A minibinder against dUTP diphosphatase

The starting design is an 88-residue helical minibinder that lays its first and third helices against the strands and loops of a bacterial dUTP diphosphatase.

Target sequence: MKIEIKKLDPDAILPVFAHPGDAGLDLYSIENIELKPGDRMLCGTGIGMKIPDNYTGLIWDRSGLAVKEGIISIAGVVDSGYRGEIKVALVNLGQNSYEIKRGEKIAQMIIQKFEKPEFIEADKWDDKETSRGEGSFGSTGTN

Starting design: GEEFEFLLGKFFALKEEIKDAVKVVGKGLKDDKEEIRKDLRKIIEKIKEILEEGKNVEVEEDEKKNKHLMVEQSEKLLVLMEEVLEQV

Computed backbone of the complex, before any changes:
Amino acid sequence: MKIEIKKLDPDAILPVFAHPGDAGLDLYSIENIELKPGDRMLCGTGIGMKIPDNYTGLIWDRSGLAVKEGIISIAGVVDSGYRGEIKVALVNLGQNSYEIKRGEKIAQMIIQKFEKPEFIEADKWDDKETSRGEGSFGSTGTN
Amino acid sequence: GEEFEFLLGKFFALKEEIKDAVKVVGKGLKDDKEEIRKDLRKIIEKIKEILEEGKNVEVEEDEKKNKHLMVEQSEKLLVLMEEVLEQV
């Protein structure tokens, strides 16, 4: 599968796989941003992607930022129709301010295929497939 | 599969709940600390539920990477959120 990537900013760093077999495309900041404890900031990557139909971009934490600094990514679903700059929403859950520097790895993205379900309204469910579905009400009977 | 896709949806929705909870803590909307602690404990329980479901969910070959990351990042979120709770 080939995905078109566009530099929307001339200073953008194109994503690469860190290792053979790695799931994630590294995403790099094009900004210097200070994150104080409790801050939520959008961090630009300067890139856009043409994600194919029936796929989505899932943005995941960069492990070192989460473990060492307490900085996590938030709201990381990129639709296949989105053509704007991919931005990473970051939250500082740690106790210290952290400065994200231009060129720093801030997240990773995985392109994931998804199914488009057809929704059918049901009167009653067949409970045999899961005991955890509505089991909190699970007395016997027609439920 | 559908089960994993639903669980992913829960995980990303939970991240939005974390954002809201941290905003309340950080921005001084904290007149009732016990209410804040209750909200954080609910988030921690949801993280634990996702961890258990994530370890047991069957996935397609092309979903294995996302399952691994979801479980790994849920483990990290659990540590972080317990630390946030202790500071309230």
């Amino acid at each position: 599968m080939k995905i078109e990537i566009k530099k929307l900013d001339p200073d953008a760093i194109l994503p690469v796989f860190a290792h053979p077999g790695d799931a994630g495309l590294d995403l790099y900041s094009i900004e210097n941003i200070e994150l104080k404890p409790g801050d939520r900031m959008l961090c630009g990557t300067g890139i856009g992607m043409k994600i194919p139909d029936n796929y989505t971009g899932l943005i995941w934490d960069r492990s070192g930022l989460a473990v060492k600094e307490g900085i996590i990514s938030i709201a990381g679903v990129v639709d296949s129709g989105y053509r704007g700059e991919i931005k990473v929403a970051l939250v500082n859950l740690g106790q210290n301010s952290y400065e994200i520097k231009r060129g720093e790895k801030i997240a990773q993205m995985i392109i994931q295929k998804f199914e488009k379900p057809e929704f059918i309204e049901a009167d009653k469910w067949d409970d045999k497939e899961t005991s955890r579905g509505e089991g909190s009400f699970g007395s016997t009977g027609t439920n | 599969g559908e089960e994993f896709e639903f669980l992913l949806g829960k995980f990303f929705a939970l991240k939005e709940e974390i954002k809201d909870a941290v905003k309340v803590v950080g921005k001084g909307l904290k007149d009732d600390k016990e209410e804040i602690r209750k909200d954080l404990r609910k988030i921690i329980e949801k993280i634990k539920e996702i961890l258990e479901e994530g370890k047991n969910v069957e996935v397609e070959e092309d979903e294995k990477k996302n399952k691994h990351l979801m479980v790994e990042q849920s483990e990290k979120l659990l540590v972080l959120m317990e630390e946030v709770l202790e500071q309230v």

Binder residues L8, F11, F12, N66, L69, M70 and Q73 gather around target W60, and binder K15 forms a salt bridge with target D61 next door. From there the interface runs toward target F114 in one direction and target G38 and L93 in the other. All structures here are predicted, and the binding outcomes are computed from them rather than measured. Each trial edits the best design so far, called the parent.

Trial 1. Introducing V22L/L77I is predicted to leave binding about the same. Binder L22 stays against target L93 and trades target G38 for V91, while I77 meets target I72 as the leucine does. Elsewhere, binder L8 gains target L58, but binder K15 loses its salt bridge and I18 leaves target L93. These conservative swaps seem to rearrange contacts for no net gain, and neither is kept.

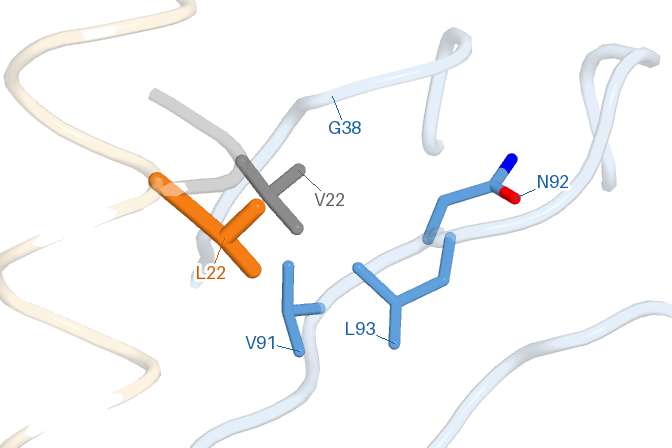
V22L beside target G38, V91 and L93, with the old side chain gray, the new one orange and target residues blue. Throughout, dashed lines are the polar contacts of just the one model drawn; only those that persist from model to model count as bonds in the text.

Trial 2. The binder with N66D is a weaker predicted hit than the parent. Binder N66 hydrogen-bonds to target W60 and Q112 and rests against target I110. The variant cannot be placed reliably, so its contacts are unknown. Aspartate removes the amide donor and brings a charge into largely nonpolar surroundings, and either could be costly. N66 stays.

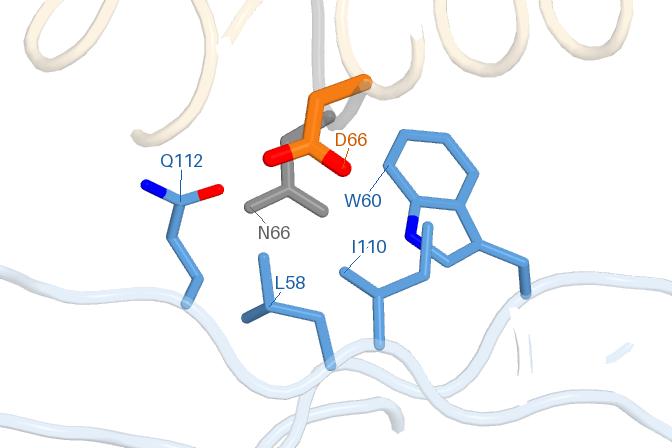
N66D with target L58, W60, I110 and Q112.

Trial 3. Relative to the parent, Q73Y is expected to bind worse. Binder Q73 lies along target W60 and D61 and hydrogen-bonds to the D61 backbone. With tyrosine, no trustworthy arrangement of the complex emerges. A rigid ring may be unable to reach that backbone as a flexible side chain can, and the edit is dropped.

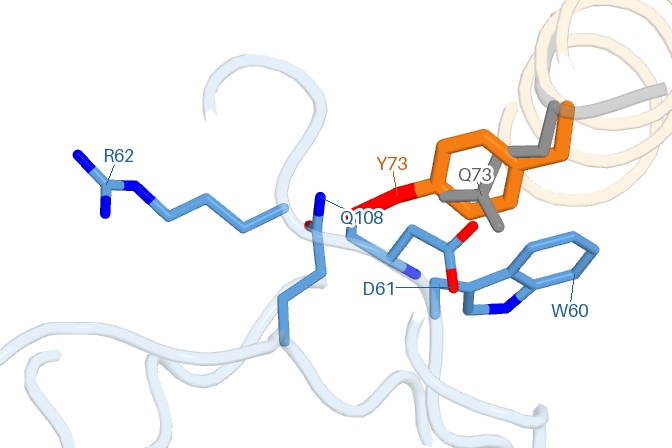
Q73Y with target W60, D61, R62 and Q108.

Trial 4. In terms of predicted binding, Q73R/L80F puts the binder on par with the parent. Unlike tyrosine, R73 preserves the glutamine's contacts, adding target A66 and a salt bridge to target D61. However, binder K15 loses its own bridge to D61, and binder M70 leaves target W60. F80 holds target L93 but not G70. One salt bridge may simply be replacing another, and the parent stands.

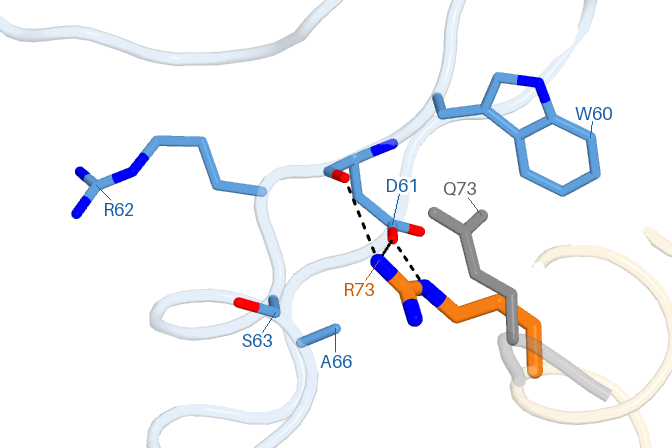
Q73R with target W60, D61, S63 and A66.

Trial 5. Introducing K65I/N66V is expected to lower binding. In the parent, K65 leans on target A23 and I110, beside the hydrogen bonds from N66 to target W60 and Q112. The variant's placement is too uncertain to read. Valine's side chain cannot make those bonds, which is a plausible cause, although this trial does not separate the edits. The pair is set aside.

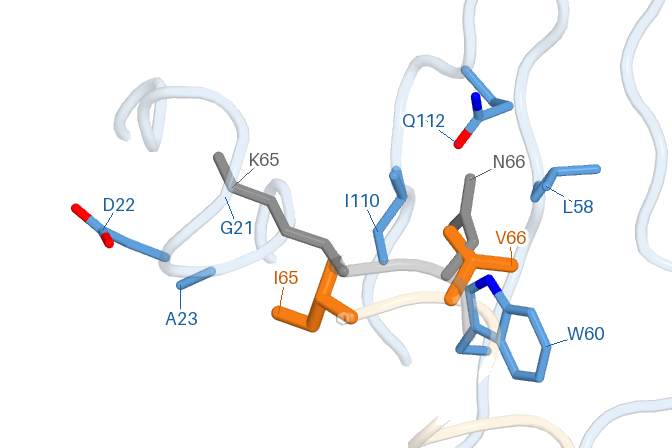
K65I/N66V with target A23, W60, I110 and Q112.

Trial 6. The binder with G26R is a far stronger predicted hit than the parent. Glycine makes no consistent contact here, whereas arginine reaches from the first helix to target loop residues P37, G38, G94 and Q95 and hydrogen-bonds to the backbone of target L93 and G94. Neighboring binder K27 also engages target P37 and G38, though binder F12 and L80 give up target G76 and L93, respectively. A long side chain tipped with donors suits exposed loop carbonyls and probably anchors this end of the helix. G26R is carried forward.

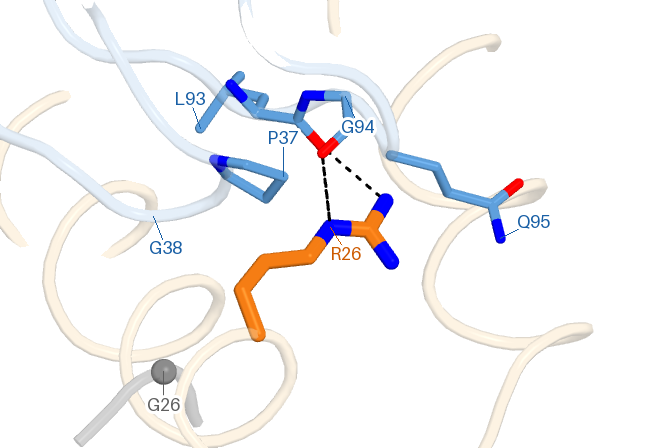
G26R with target P37, G38, L93, G94 and Q95.

Trial 7. Relative to the new parent, K27R/Q87D is predicted to bind worse. R27 retains the salt bridge to target D39 but loses the lysine's hold on target G38 and the P37 backbone. On the third helix, the shorter D87 still hydrogen-bonds to target Q95 but no longer lies against it. Binder R26 also slips off target G94. Keeping the polar partners apparently does not make up for a looser fit, and both edits are dropped.

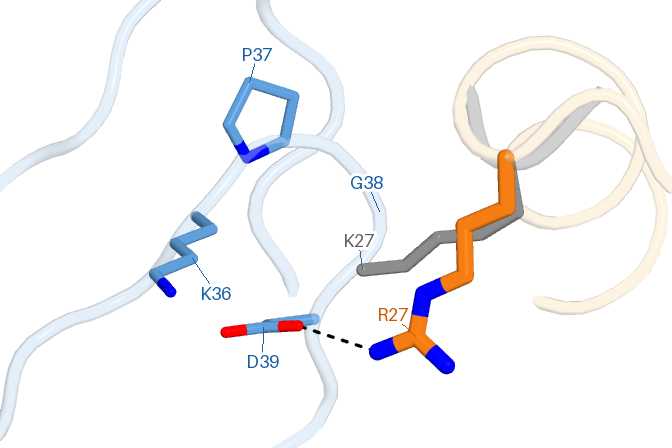
K27R with target K36, P37, G38 and D39.

Trial 8. In terms of modelled binding, L69F leaves the binder level with the parent. Phenylalanine covers target W60 and I110 as leucine does and extends to target Q108. There seems to be room for the ring but little reward for it, so L69 remains.

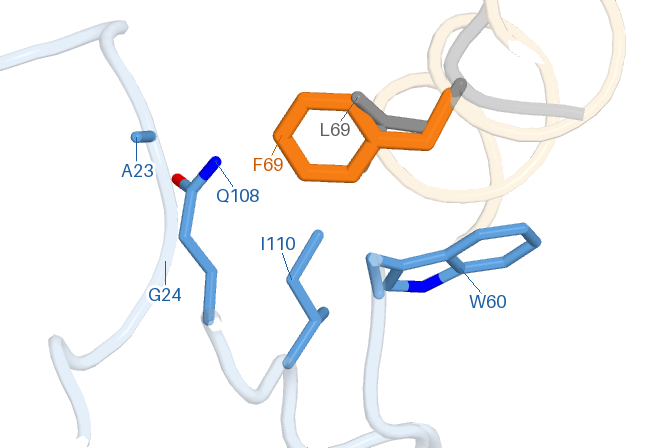
L69F with target W60, Q108 and I110.

Trial 9. Introducing R26T/E63D is predicted to lower binding sharply. Threonine reaches only target G38, giving up the arginine's backbone bonds to target L93 and G94. Binder K27 lets go of target P37 and G38, and binder K76 loses its bond to target S63. Binder D63 does gain a hydrogen bond to target Q112, which the glutamate only grazes. Loss of the arginine anchor is the likeliest explanation, though the edits are not tested separately. Neither is kept.

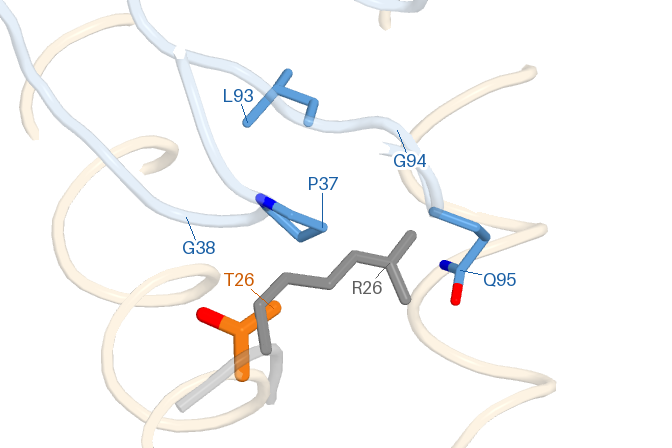
R26T with target P37, G38, L93, G94 and Q95.

Trial 10. The binder with K65N/L69W is a far weaker predicted hit than the parent. Binder K65 and L69 together cover target A23, W60 and I110, and the variant settles into no dependable position. Since phenylalanine fits at 69, tryptophan may exceed the available space, or asparagine may offer too little nonpolar surface at 65. The parent is unchanged.

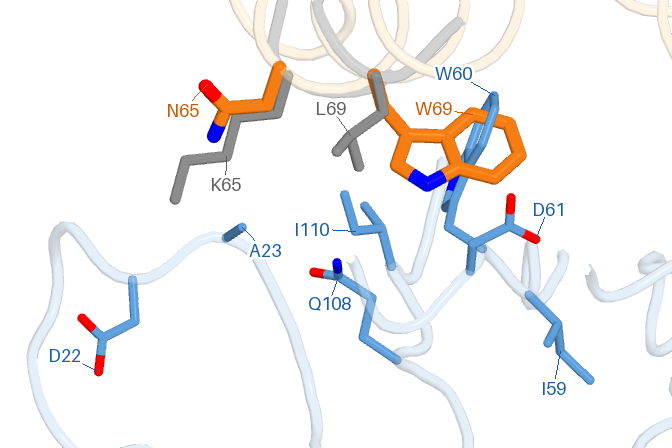
K65N/L69W overlaid on the parent's pose, with target A23, W60, Q108 and I110.

Trial 11. Relative to the parent, E63M/N66L is computed to bind worse. Binder M63 makes fuller contact with target Q112, and L66 nestles among target L58, W60, I110 and Q112, but the asparagine's hydrogen bonds are gone. Every variant replacing N66 has fared worse, which suggests that nonpolar contact cannot substitute for its amide, although M63 may contribute here. Both edits are discarded.

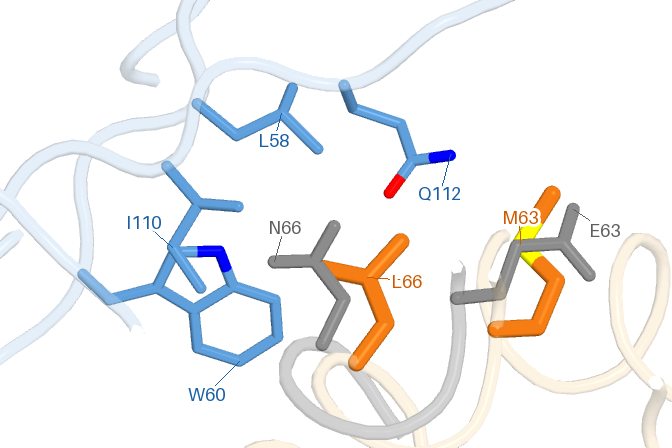
E63M/N66L with target L58, W60, I110 and Q112.

Trial 12. In terms of predicted binding, E2L/K65I makes the binder superior to the parent. Binder E2 has no stable partner, whereas L2 rests on target E115. Nearby, binder E5 gains a hydrogen bond to the E115 backbone, and binder L8 reaches target F114. I65 meets target A23 and I110 as lysine does, without bringing a charge to that nonpolar patch. Either a better-seated N-terminus or that closer chemical match could explain the gain, and both edits are carried forward. The result also points toward N66V as the liability in trial 5.

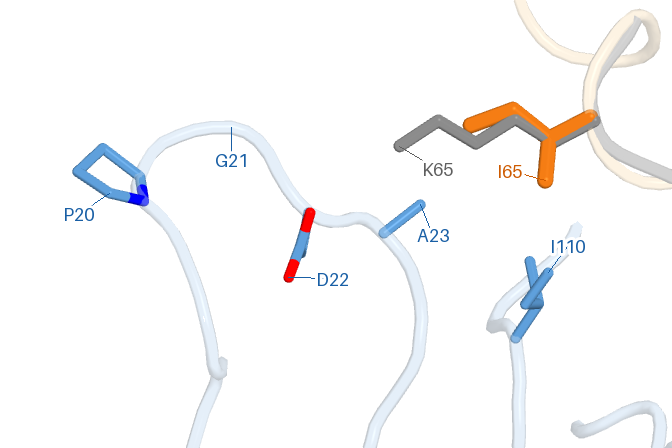
K65I with target G21, D22, A23 and I110.

Trial 13. Introducing K19A/K76I is expected to raise binding. Binder K19 sits close to target R40, and alanine removes that like-charge pairing while still touching target V91. On the third helix, I76 gives up a hydrogen bond to target S63 and lies against A66 as well as V67 on the target's helix. Binder F12 regains target G76, K15 adds a hydrogen bond to target S73, and E16 takes over contact with target I74. Relief of repulsion and better nonpolar coverage may both help, and the pair joins the parent.

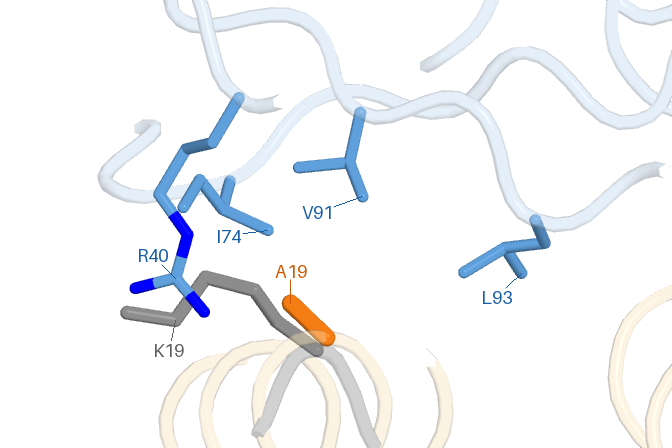
K19A with target R40, I74, V91 and L93.

Trial 14. The binder with G1K/K15F is a weaker computed hit than the parent. F15 finds target I72, I74 and A75 but forfeits the salt bridge to target D61 and the hydrogen bonds to target S73. Binder residue 1 only brushes target E115 in either form, yet binder L2 and E5 lose contacts around target F114 and E115. The cost could come from the missing polar network, the loosened N-terminus or both. Neither edit is retained.

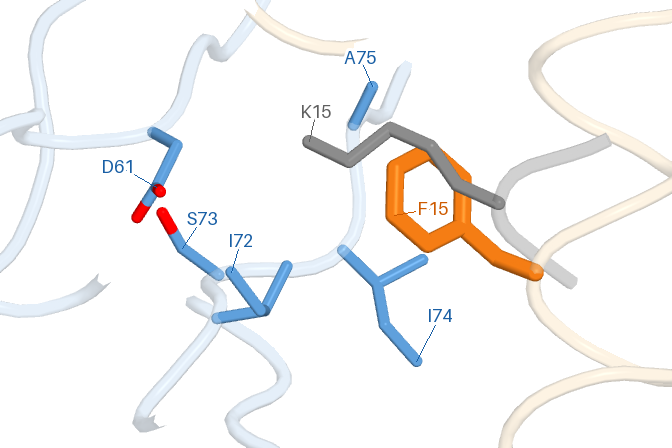
K15F with target D61, I72, S73, I74 and A75.

Trial 15. Relative to the parent, I65V is predicted to bind about the same. The smaller valine keeps target I110 and falls short of target A23, so the latter contact appears to matter little. I65 stays.

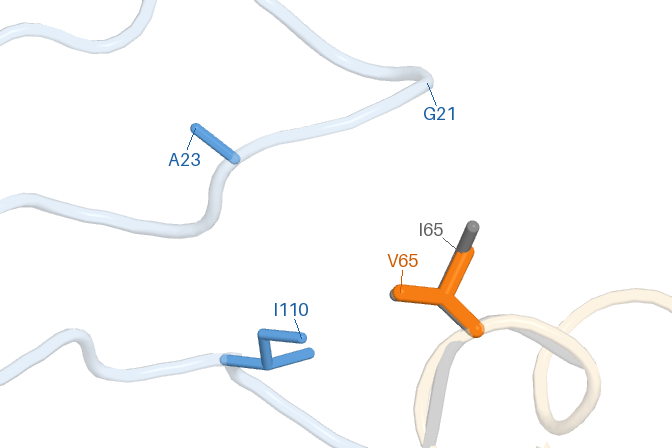
I65V with target G21, A23 and I110.

Trial 16. In terms of expected binding, E5D/F11Y is on par with the parent. Binder D5 still touches target F114 but withdraws from target E115, losing a backbone hydrogen bond along with a close approach of like charges, changes that may cancel. Y11 sits against target W60 as phenylalanine does, and binder N66 adds contact with target Q112. The edits are not carried forward.

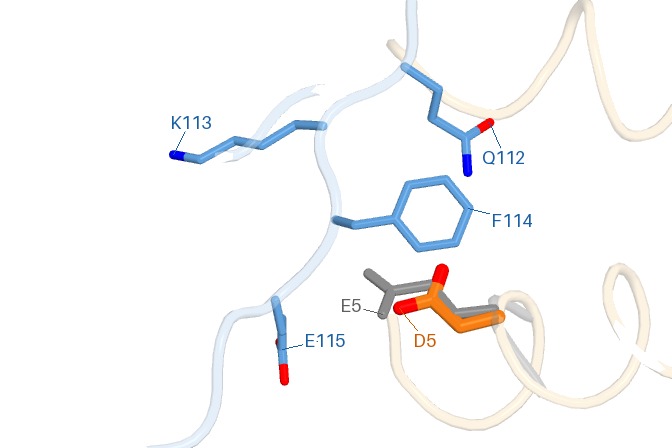
E5D with target Q112, K113, F114 and E115.

The best design overall comes from trial 13. It carries E2L/K19A/G26R/K65I/K76I, has a confidently modelled interface and is predicted to bind far better than the start.

Final design: GLEFEFLLGKFFALKEEIADAVKVVRKGLKDDKEEIRKDLRKIIEKIKEILEEGKNVEVEEDEKINKHLMVEQSEILLVLMEEVLEQV

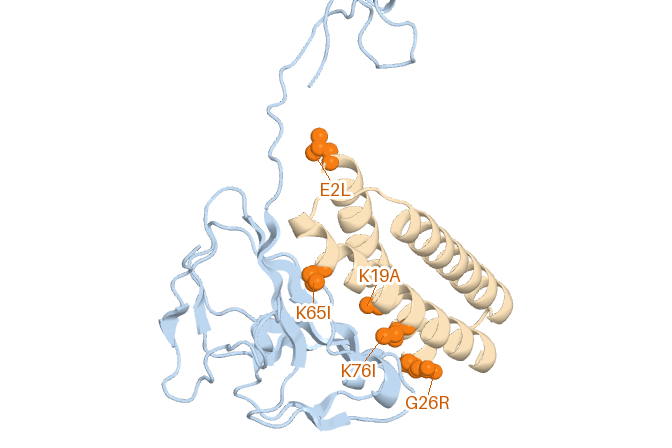
The whole final complex, with the target pale blue, the binder pale orange and the side chains that differ from the start as orange spheres.

For this target, the predictions favor a nonpolar cluster around target W60, supplied by binder L8, F11, F12, L69 and M70, with well-placed polar groups alongside. These are the binder's asparagine at 66 for target W60 and Q112, lysine at 15 for target D61 and S73, and a flexible donor such as glutamine or arginine at 73 for the target D61 backbone. The clearest single gain is arginine at binder position 26, spanning the target loops at G38 and G94, with binder K27 and Q87 nearby. On the evidence of paired edits, the predictions also favor aliphatic side chains at binder positions 2, 65 and 76, and a small neutral one at 19, near target R40.

They argue against replacing binder N66 or putting tyrosine at 73. Less cleanly, because other edits come along, they disfavor shortening R26, tryptophan at 69, a positive charge at 19 and trading K15's polar bonds for nonpolar contact. Conservative swaps at binder positions 11, 22, 69, 77 and 80 bring no predicted benefit in the combinations tried.